# Side-chain changes in a minibinder against RidA

The target is the enamine deaminase RidA from Burkholderiales.

Target sequence: MQIADFPLPFSRAPYSRVMFDEDWVFVSGTIGMDYTARKLAPTVQEQTRLMLANIASYLAAADARLEHIVNYTLIIDNAEHVGAVIDTLADELPCKPTGTAMIAGIAYPGAHVEMQVIARKPAVRS

Starting binder sequence: GYRTERVILADRYDYDDRDYDPAIVLVYYNEDEDIIRVNIYYYRNGEFEYERFYVRSDDEVEDLLRDYGIRKLKEYRFRR

All structures here are computed, and every effect on binding is a prediction drawn from them rather than a measurement.

## 1. Thr4 to Val

Thr4, in the binder's first strand, makes backbone hydrogen bonds to target Arg65 and Glu67, rests against Arg65 and has a further hydrogen bond to Glu67. With Val in its place, predicted binding is stronger. This variant becomes the template, the best design so far, on which further changes are made.

Val4 keeps the backbone bonds, gives up the additional bond to Glu67 and gains packing against target Leu66. Exchanging a hydroxyl for a methyl preserves the branched shape and probably suits this nonpolar neighbor.

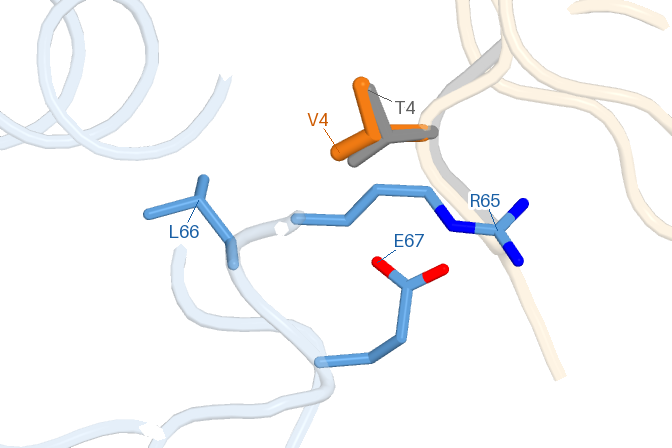
Thr4 to Val, with the old side chain in gray, the new one in orange and target Arg65, Leu66 and Glu67 in blue. In every panel, a dashed line is a polar contact in that particular model; the discussion ignores those that don't recur across predictions.

## 2. Val4 to Leu

Binder Val4, which lies against target Arg65 and Leu66, is lengthened to Leu. Computed binding goes down sharply, and Val stays.

The variant has no reliable placement on the target, so its contacts cannot be read. Since Leu is also nonpolar, size or branching is the likely problem.

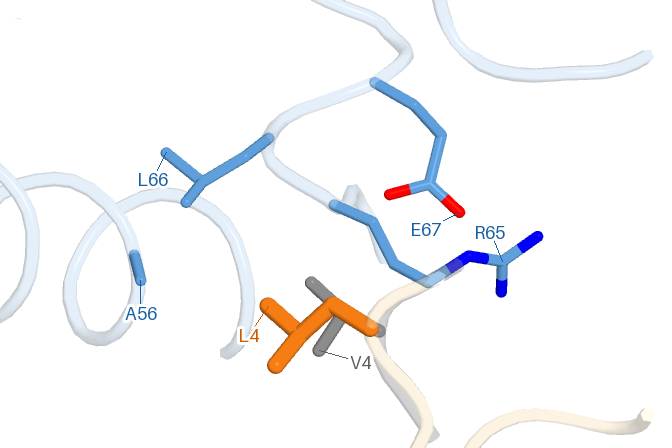
Val4 to Leu beside target Ala56, Arg65, Leu66 and Glu67.

## 3. Val4 to Tyr

Tyr replaces the same Val, whose backbone bonds to target Arg65 and Glu67. The variant is predicted to bind far worse than the template and is dropped.

Again, no convincing bound arrangement emerges. The position seems to prefer a compact side chain that branches close to the backbone, as Thr and Val do.

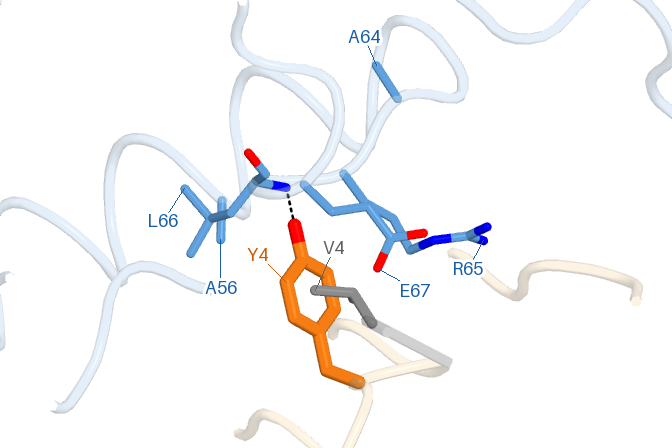
Val4 to Tyr with target Ala56 and Ala64 through Glu67.

## 4. Phe78 to Trp

Phe78, in the binder's fifth strand, covers target Ala60 and the adjoining loop residues Asp63, Ala64 and Arg65. When it becomes Trp, computed binding goes up, and the change enters the template.

Trp78 retains all of this packing except that on Ala64 and adds a hydrogen bond to Asp63. Its indole offers both a broad ring and an NH donor, which apparently outweighs the loss of a backbone bond between binder Arg79 and target Arg65.

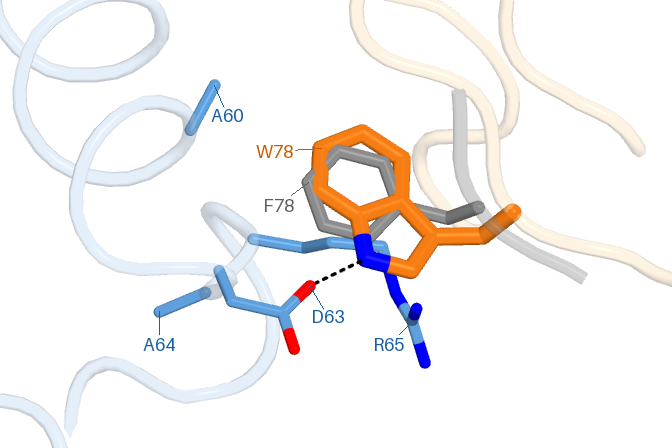
Phe78 to Trp next to target Ala60, Asp63, Ala64 and Arg65.

## 5. Arg37 to Glu

Arg37, in the binder's third strand, only grazes target Asp91 and Glu92. Changing it to Glu makes predicted binding much weaker, so Arg is kept.

The complex is too uncertain to yield contacts. Repulsion between the new carboxylate and the two target acids is a plausible cause, since charges interact even without close packing.

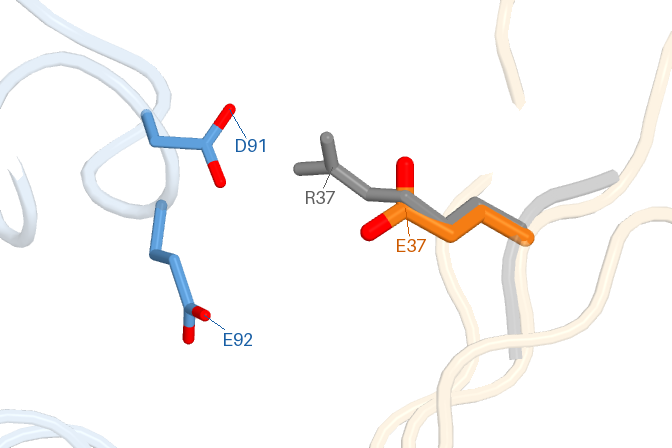
Arg37 to Glu near target Asp91 and Glu92.

## 6. Glu5 to Asp, Glu47 to Lys and Trp78 to Phe

Binder Glu5, with no lasting target contact, becomes Asp, and Glu47, which brushes target Lys39, becomes Lys. Trp78, hydrogen-bonded to target Asp63, reverts to Phe. The combination is predicted to bind far worse, and none of it is retained.

Neither Asp5 nor Lys47 holds a target contact. Phe78 lacks the hydrogen bond to Asp63, although binder Arg79 regains its bond to target Arg65 and binder Val7 reaches target Ala56. Variant 4 suggests that losing Trp contributes. Placing Lys near target Lys39 may add to the cost, but the shares cannot be separated.

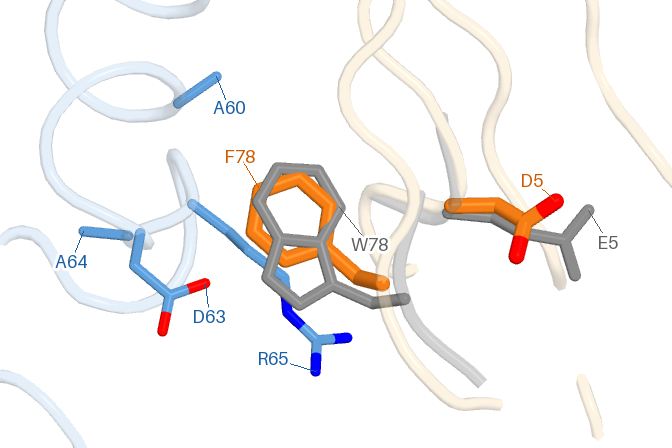
Trp78 to Phe and Glu5 to Asp, with target Ala60, Asp63, Ala64 and Arg65.

## 7. Tyr2 to Trp, Pro22 to Arg and Arg56 to Asp

In the binder's loops, Tyr2, in slight contact with target Pro94, becomes Trp, and Arg56, without a stable target partner, becomes Asp. Pro22, in the second strand against target Asp34, becomes Arg. Predicted binding is stronger, and all three changes join the template.

Trp2 still only skims Pro94, Arg22 lightly touches target Asp34 and Thr36, and Asp56 remains unengaged. Binder Tyr50 gains packing on target Glu92. A positive charge near Asp34 may help, but the contacts do not clearly explain the gain or single out one change.

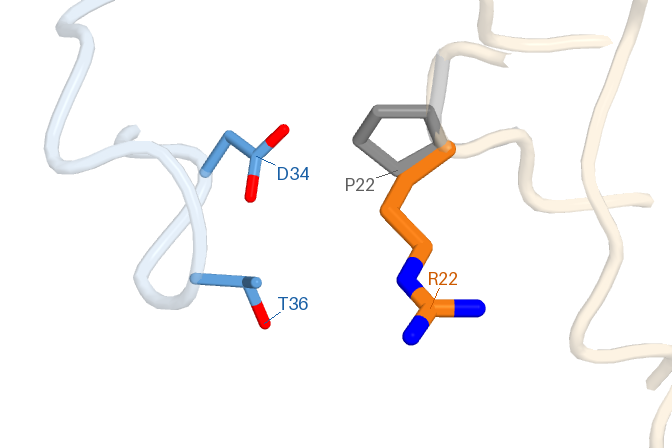
Pro22 to Arg beside target Asp34 and Thr36.

## 8. Tyr28 to His and Arg52 to Phe

His replaces Tyr28, which sits in the binder's second strand against target Leu66 and Pro94. Phe replaces Arg52, which forms salt bridges from the fourth strand to target Asp91 and Glu92. Computed binding goes down steeply, leaving the template as it is.

Neither new residue maintains contact with the target. Binder Tyr50 loses its packing on Glu92, while binder Arg37 forms a salt bridge to that acid. Nonpolar packing and charge pairs are removed together, so this variant alone cannot show which matters more.

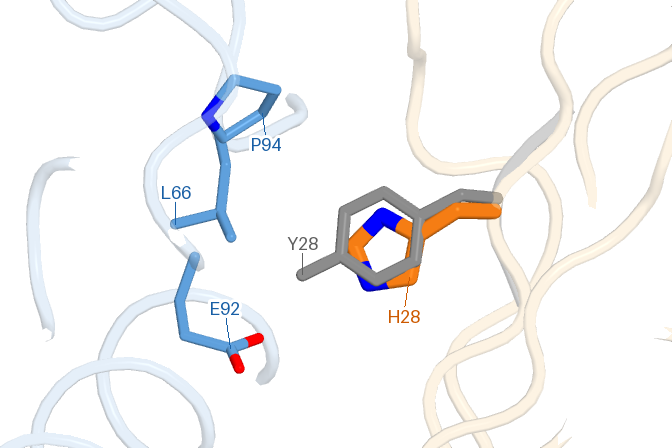
Tyr28 to His with target Leu66, Glu92 and Pro94.

## 9. Tyr28 to Arg

Binder Tyr28 alone is changed, with Arg replacing the ring that meets target Leu66 and Pro94. This variant is predicted to bind worse and is set aside.

Arg28 instead engages target Glu92 through a salt bridge and a hydrogen bond to its backbone. Binder Arg37 also pairs with Glu92, while binder Asn39 loses its hydrogen bond there. Extra polar partners for this acid seem a poor exchange for nonpolar packing.

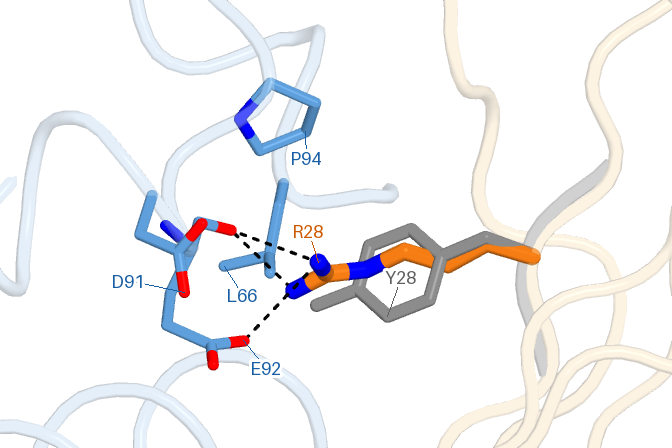
Tyr28 to Arg among target Leu66, Asp91, Glu92 and Pro94.

## 10. Tyr28 to Phe and Glu33 to Arg

Binder Tyr28, against target Leu66 and Pro94, loses its hydroxyl to become Phe. Glu33, a binder loop residue with no persistent target contact, becomes Arg. Computed binding goes up, and both changes are carried forward.

Phe28 keeps the contact with Leu66 but not Pro94, and Arg33 finds no regular partner. A preference for a nonpolar ring beside Leu66 would fit the His and Arg results too, although the charge reversal at position 33 may also contribute.

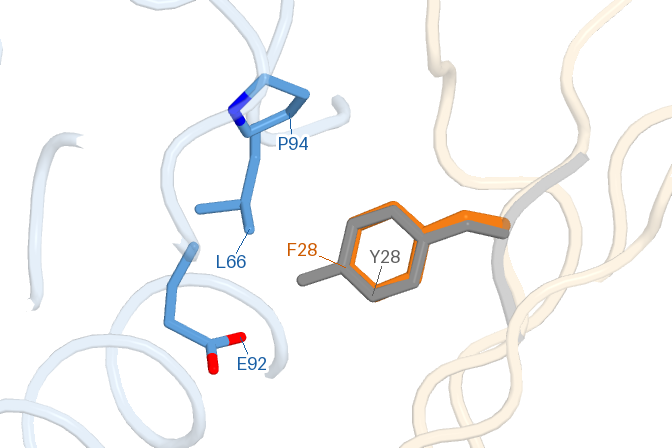
Tyr28 to Phe near target Leu66, Glu92 and Pro94.

## 11. Arg22 to Trp

In the current template, binder Arg22 rests against target Asp34. With Trp there, predicted binding is weaker, so Arg remains.

Trp22 hydrogen-bonds to Asp34 and packs against both it and target Leu50, and binder Tyr43 gains a bond to the backbone of target Lys39. These added contacts do not explain the decline. The loss of positive charge near Asp34 is one possible cause.

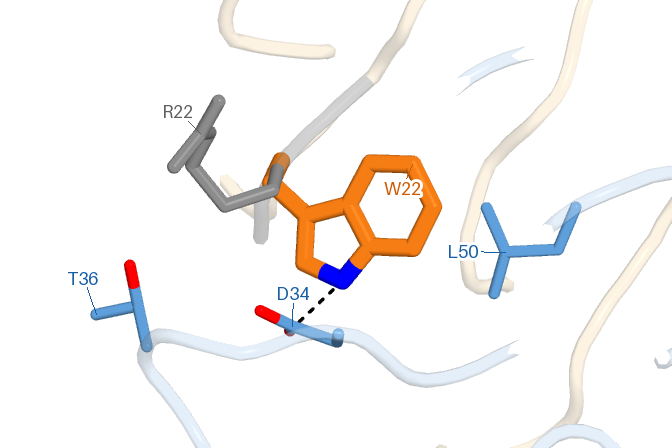
Arg22 to Trp beside target Asp34, Thr36 and Leu50.

## 12. Val4 to Glu and Val7 to Thr

Two valines in the binder's first strand are made polar. Val4, against target Arg65 and Leu66, becomes Glu, and Val7, against target Ser57 and Ala60, becomes Thr. The pair is predicted to bind much worse, and the template keeps both valines.

Thr7 touches the same residues as before. Glu4 makes hydrogen bonds involving the backbone with Arg65 and Leu66, but loses the packing on them and the backbone bond to target Glu67. Binder Phe28 also leaves Leu66, and binder Trp78 loses its bond to target Asp63. This suggests a disturbance spreading from position 4, though Thr7 may share responsibility.

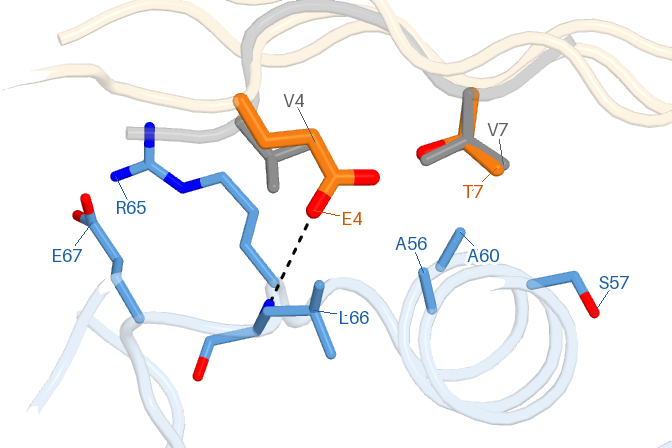
Val4 to Glu and Val7 to Thr, with target Ser57, Ala60 and Arg65 through Glu67.

## 13. Arg52 to Phe

Binder Arg52, salt-bridged to target Asp91 and Glu92, is now changed to Phe on its own. Predicted binding is essentially unchanged, and the template retains Arg.

Phe52 makes no sustained contact, but binder Arg37 forms a salt bridge with Glu92 and may compensate. The salt bridges from position 52 thus appear dispensable. This points to His28 as the likelier cause of the loss in variant 8, although the templates differ.

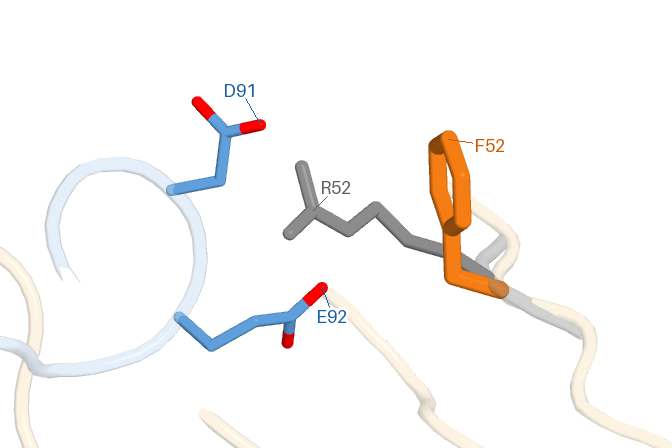
Arg52 to Phe near target Asp91 and Glu92.

## 14. Trp78 to Asp

Asp replaces binder Trp78, which spans target Ala60, Asp63 and Arg65 and hydrogen-bonds to Asp63. Computed binding goes down by a wide margin, and Trp stays.

Asp78 contacts Arg65 and forms a salt bridge with it, but no longer reaches Ala60 or Asp63. Elsewhere, binder Phe48 loses contact with target Glu46. A charge pair probably cannot replace the broad ring, and the nearby Asp63 may repel the new acid.

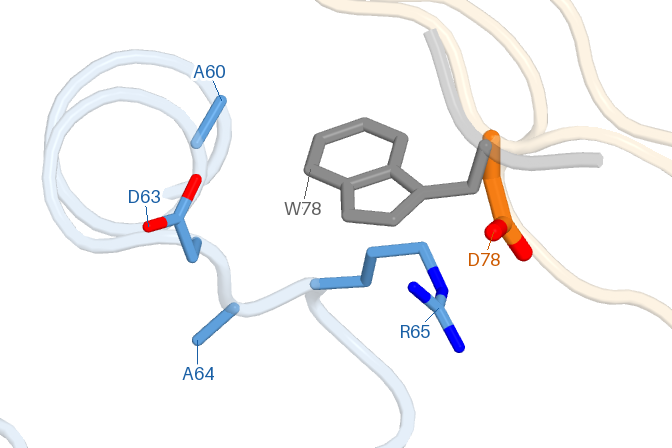
Trp78 to Asp with target Ala60, Asp63, Ala64 and Arg65.

## 15. Leu26 to Glu and Arg52 to Met

Leu26, in the binder's second strand, lies on Ala53 and Ala56 of a target helix and becomes Glu. Binder Arg52, paired with target Asp91 and Glu92, becomes Met. Predicted binding is far weaker, and neither change is adopted.

The variant cannot be placed on the target with confidence. Because position 52 tolerates Phe, suspicion falls on Glu26, which would bury a charge against alanine methyl groups. Neither change is tested alone, however.

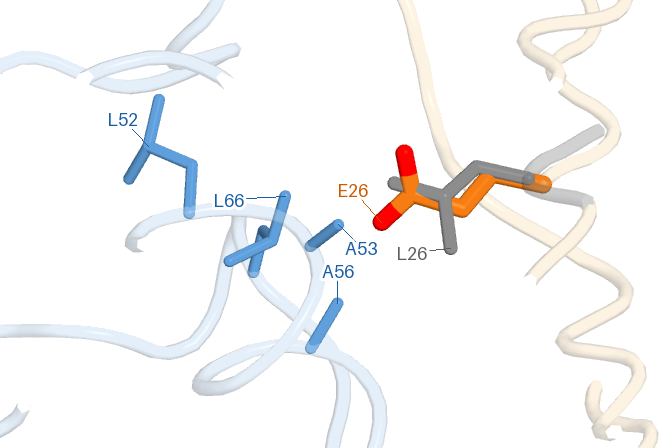
Leu26 to Glu, with the variant overlaid on the template's pose, beside target Leu52, Ala53, Ala56 and Leu66.

## 16. Phe48 to Lys

Phe48, in the binder's fourth strand, nestles against target Ala41, Glu46 and Leu50. The Lys variant is predicted to bind worse, so the ring is retained.

Lys48 keeps only the contact with Leu50 and forms no salt bridge to Glu46. This patch seems better served by a wide nonpolar face than by a complementary charge.

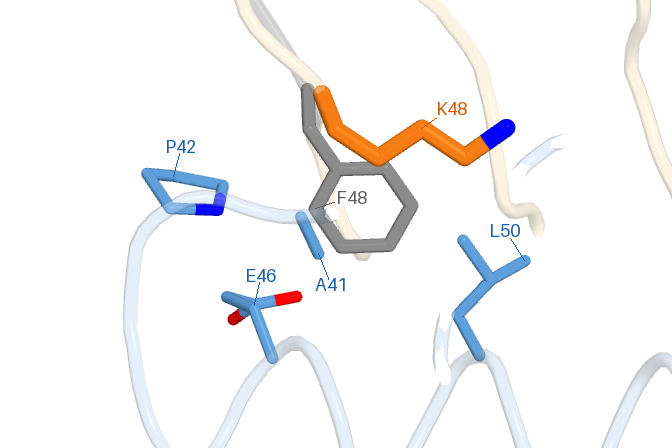
Phe48 to Lys among target Ala41, Pro42, Glu46 and Leu50.

## 17. Tyr76 to Ile

Tyr76, in the binder's fifth strand, lies across target Ala60 and Ala61. On changing it to Ile, computed binding goes down, and the template is unaltered.

Ile76 reaches only Ala60, and binder Phe48 loses its contact with target Glu46. Although nonpolar, Ile is probably too short to cover both alanines as the flat ring does.

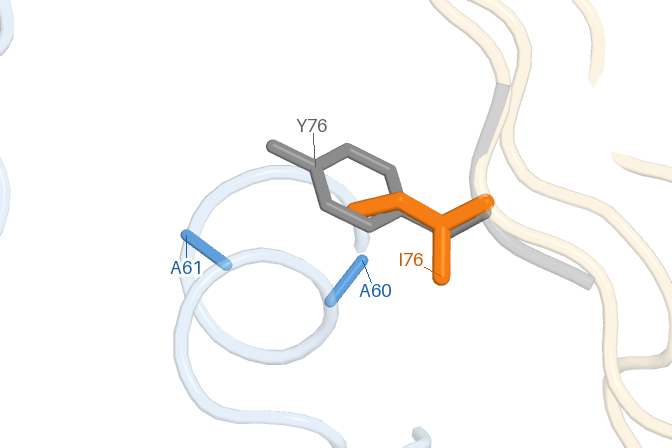
Tyr76 to Ile beside target Ala60 and Ala61.

## 18. Val4 to Gly, Leu26 to Tyr and Trp78 to Ser

Gly replaces binder Val4, which contacts target Arg65, Leu66 and Glu67. Tyr replaces binder Leu26 over target Ala53 and Ala56, and Ser replaces binder Trp78 over target Ala60, Asp63 and Arg65. The variant is predicted to bind far worse and is discarded.

No dependable complex is obtained. Gly and Ser remove packing surface, while Tyr may crowd the target helix, but the loss cannot be assigned to any one change.

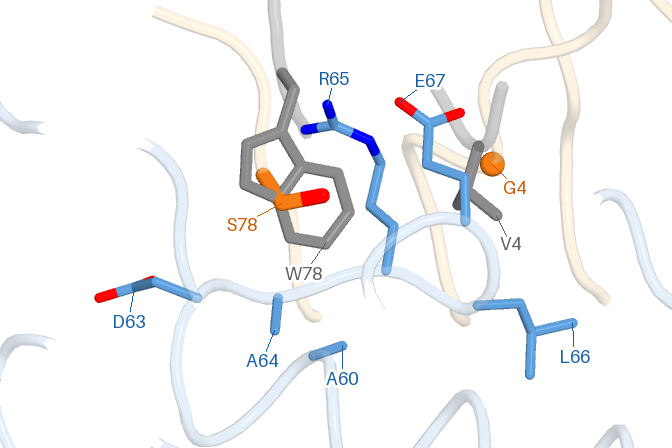
Trp78 to Ser and Val4 to Gly, with target Ala60 and Asp63 through Glu67.

## Final design and the target's preferences

Variant 10 is the best design overall and is predicted to bind far better than the starting binder. It carries Tyr2 to Trp, Thr4 to Val, Pro22 to Arg, Tyr28 to Phe, Glu33 to Arg, Arg56 to Asp and Phe78 to Trp, and its interface is modeled with confidence.

Final binder sequence: GWRVERVILADRYDYDDRDYDRAIVLVFYNEDRDIIRVNIYYYRNGEFEYERFYVDSDDEVEDLLRDYGIRKLKEYRWRR

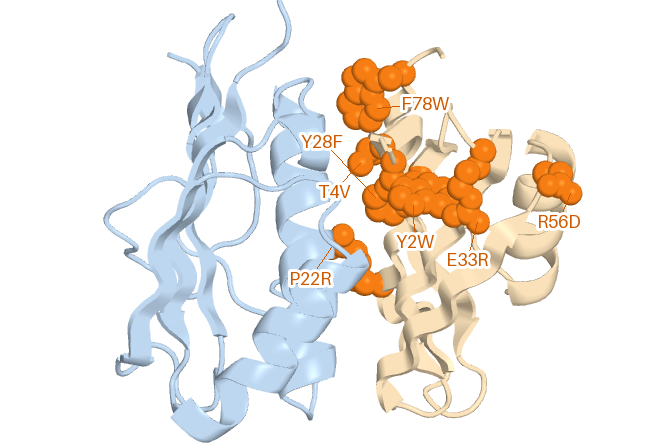
The whole final complex, with the target in pale blue, the binder in pale orange and side chains that differ from the start as orange spheres.

The predictions favor a binder sheet that lays nonpolar side chains over the target's alanine-rich helix and the segment around Leu66. On the binder, they favor compact Val at position 4, Trp at 78 for packing and a hydrogen bond to target Asp63, and aromatic rings at 48 and 76. Leu26 and Phe28 fit the same pattern, though their support comes largely from combined changes. Binder Ile24, Asn39, Tyr41, Tyr43 and Tyr50 also line the modeled interface, but alternatives to them are untested.

Near the target's acids, the predictions favor Arg at binder position 37, beside Asp91 and Glu92, and more tentatively at 22, beside Asp34. Position 52 can give up its salt bridges with little predicted effect. The changes to avoid are larger side chains at 4, acids at 37, 78 and probably 26, and trades of ring packing for charge at 28 or 48. At both 28 and 78, predicted binding is weaker when a salt bridge comes at the cost of that packing.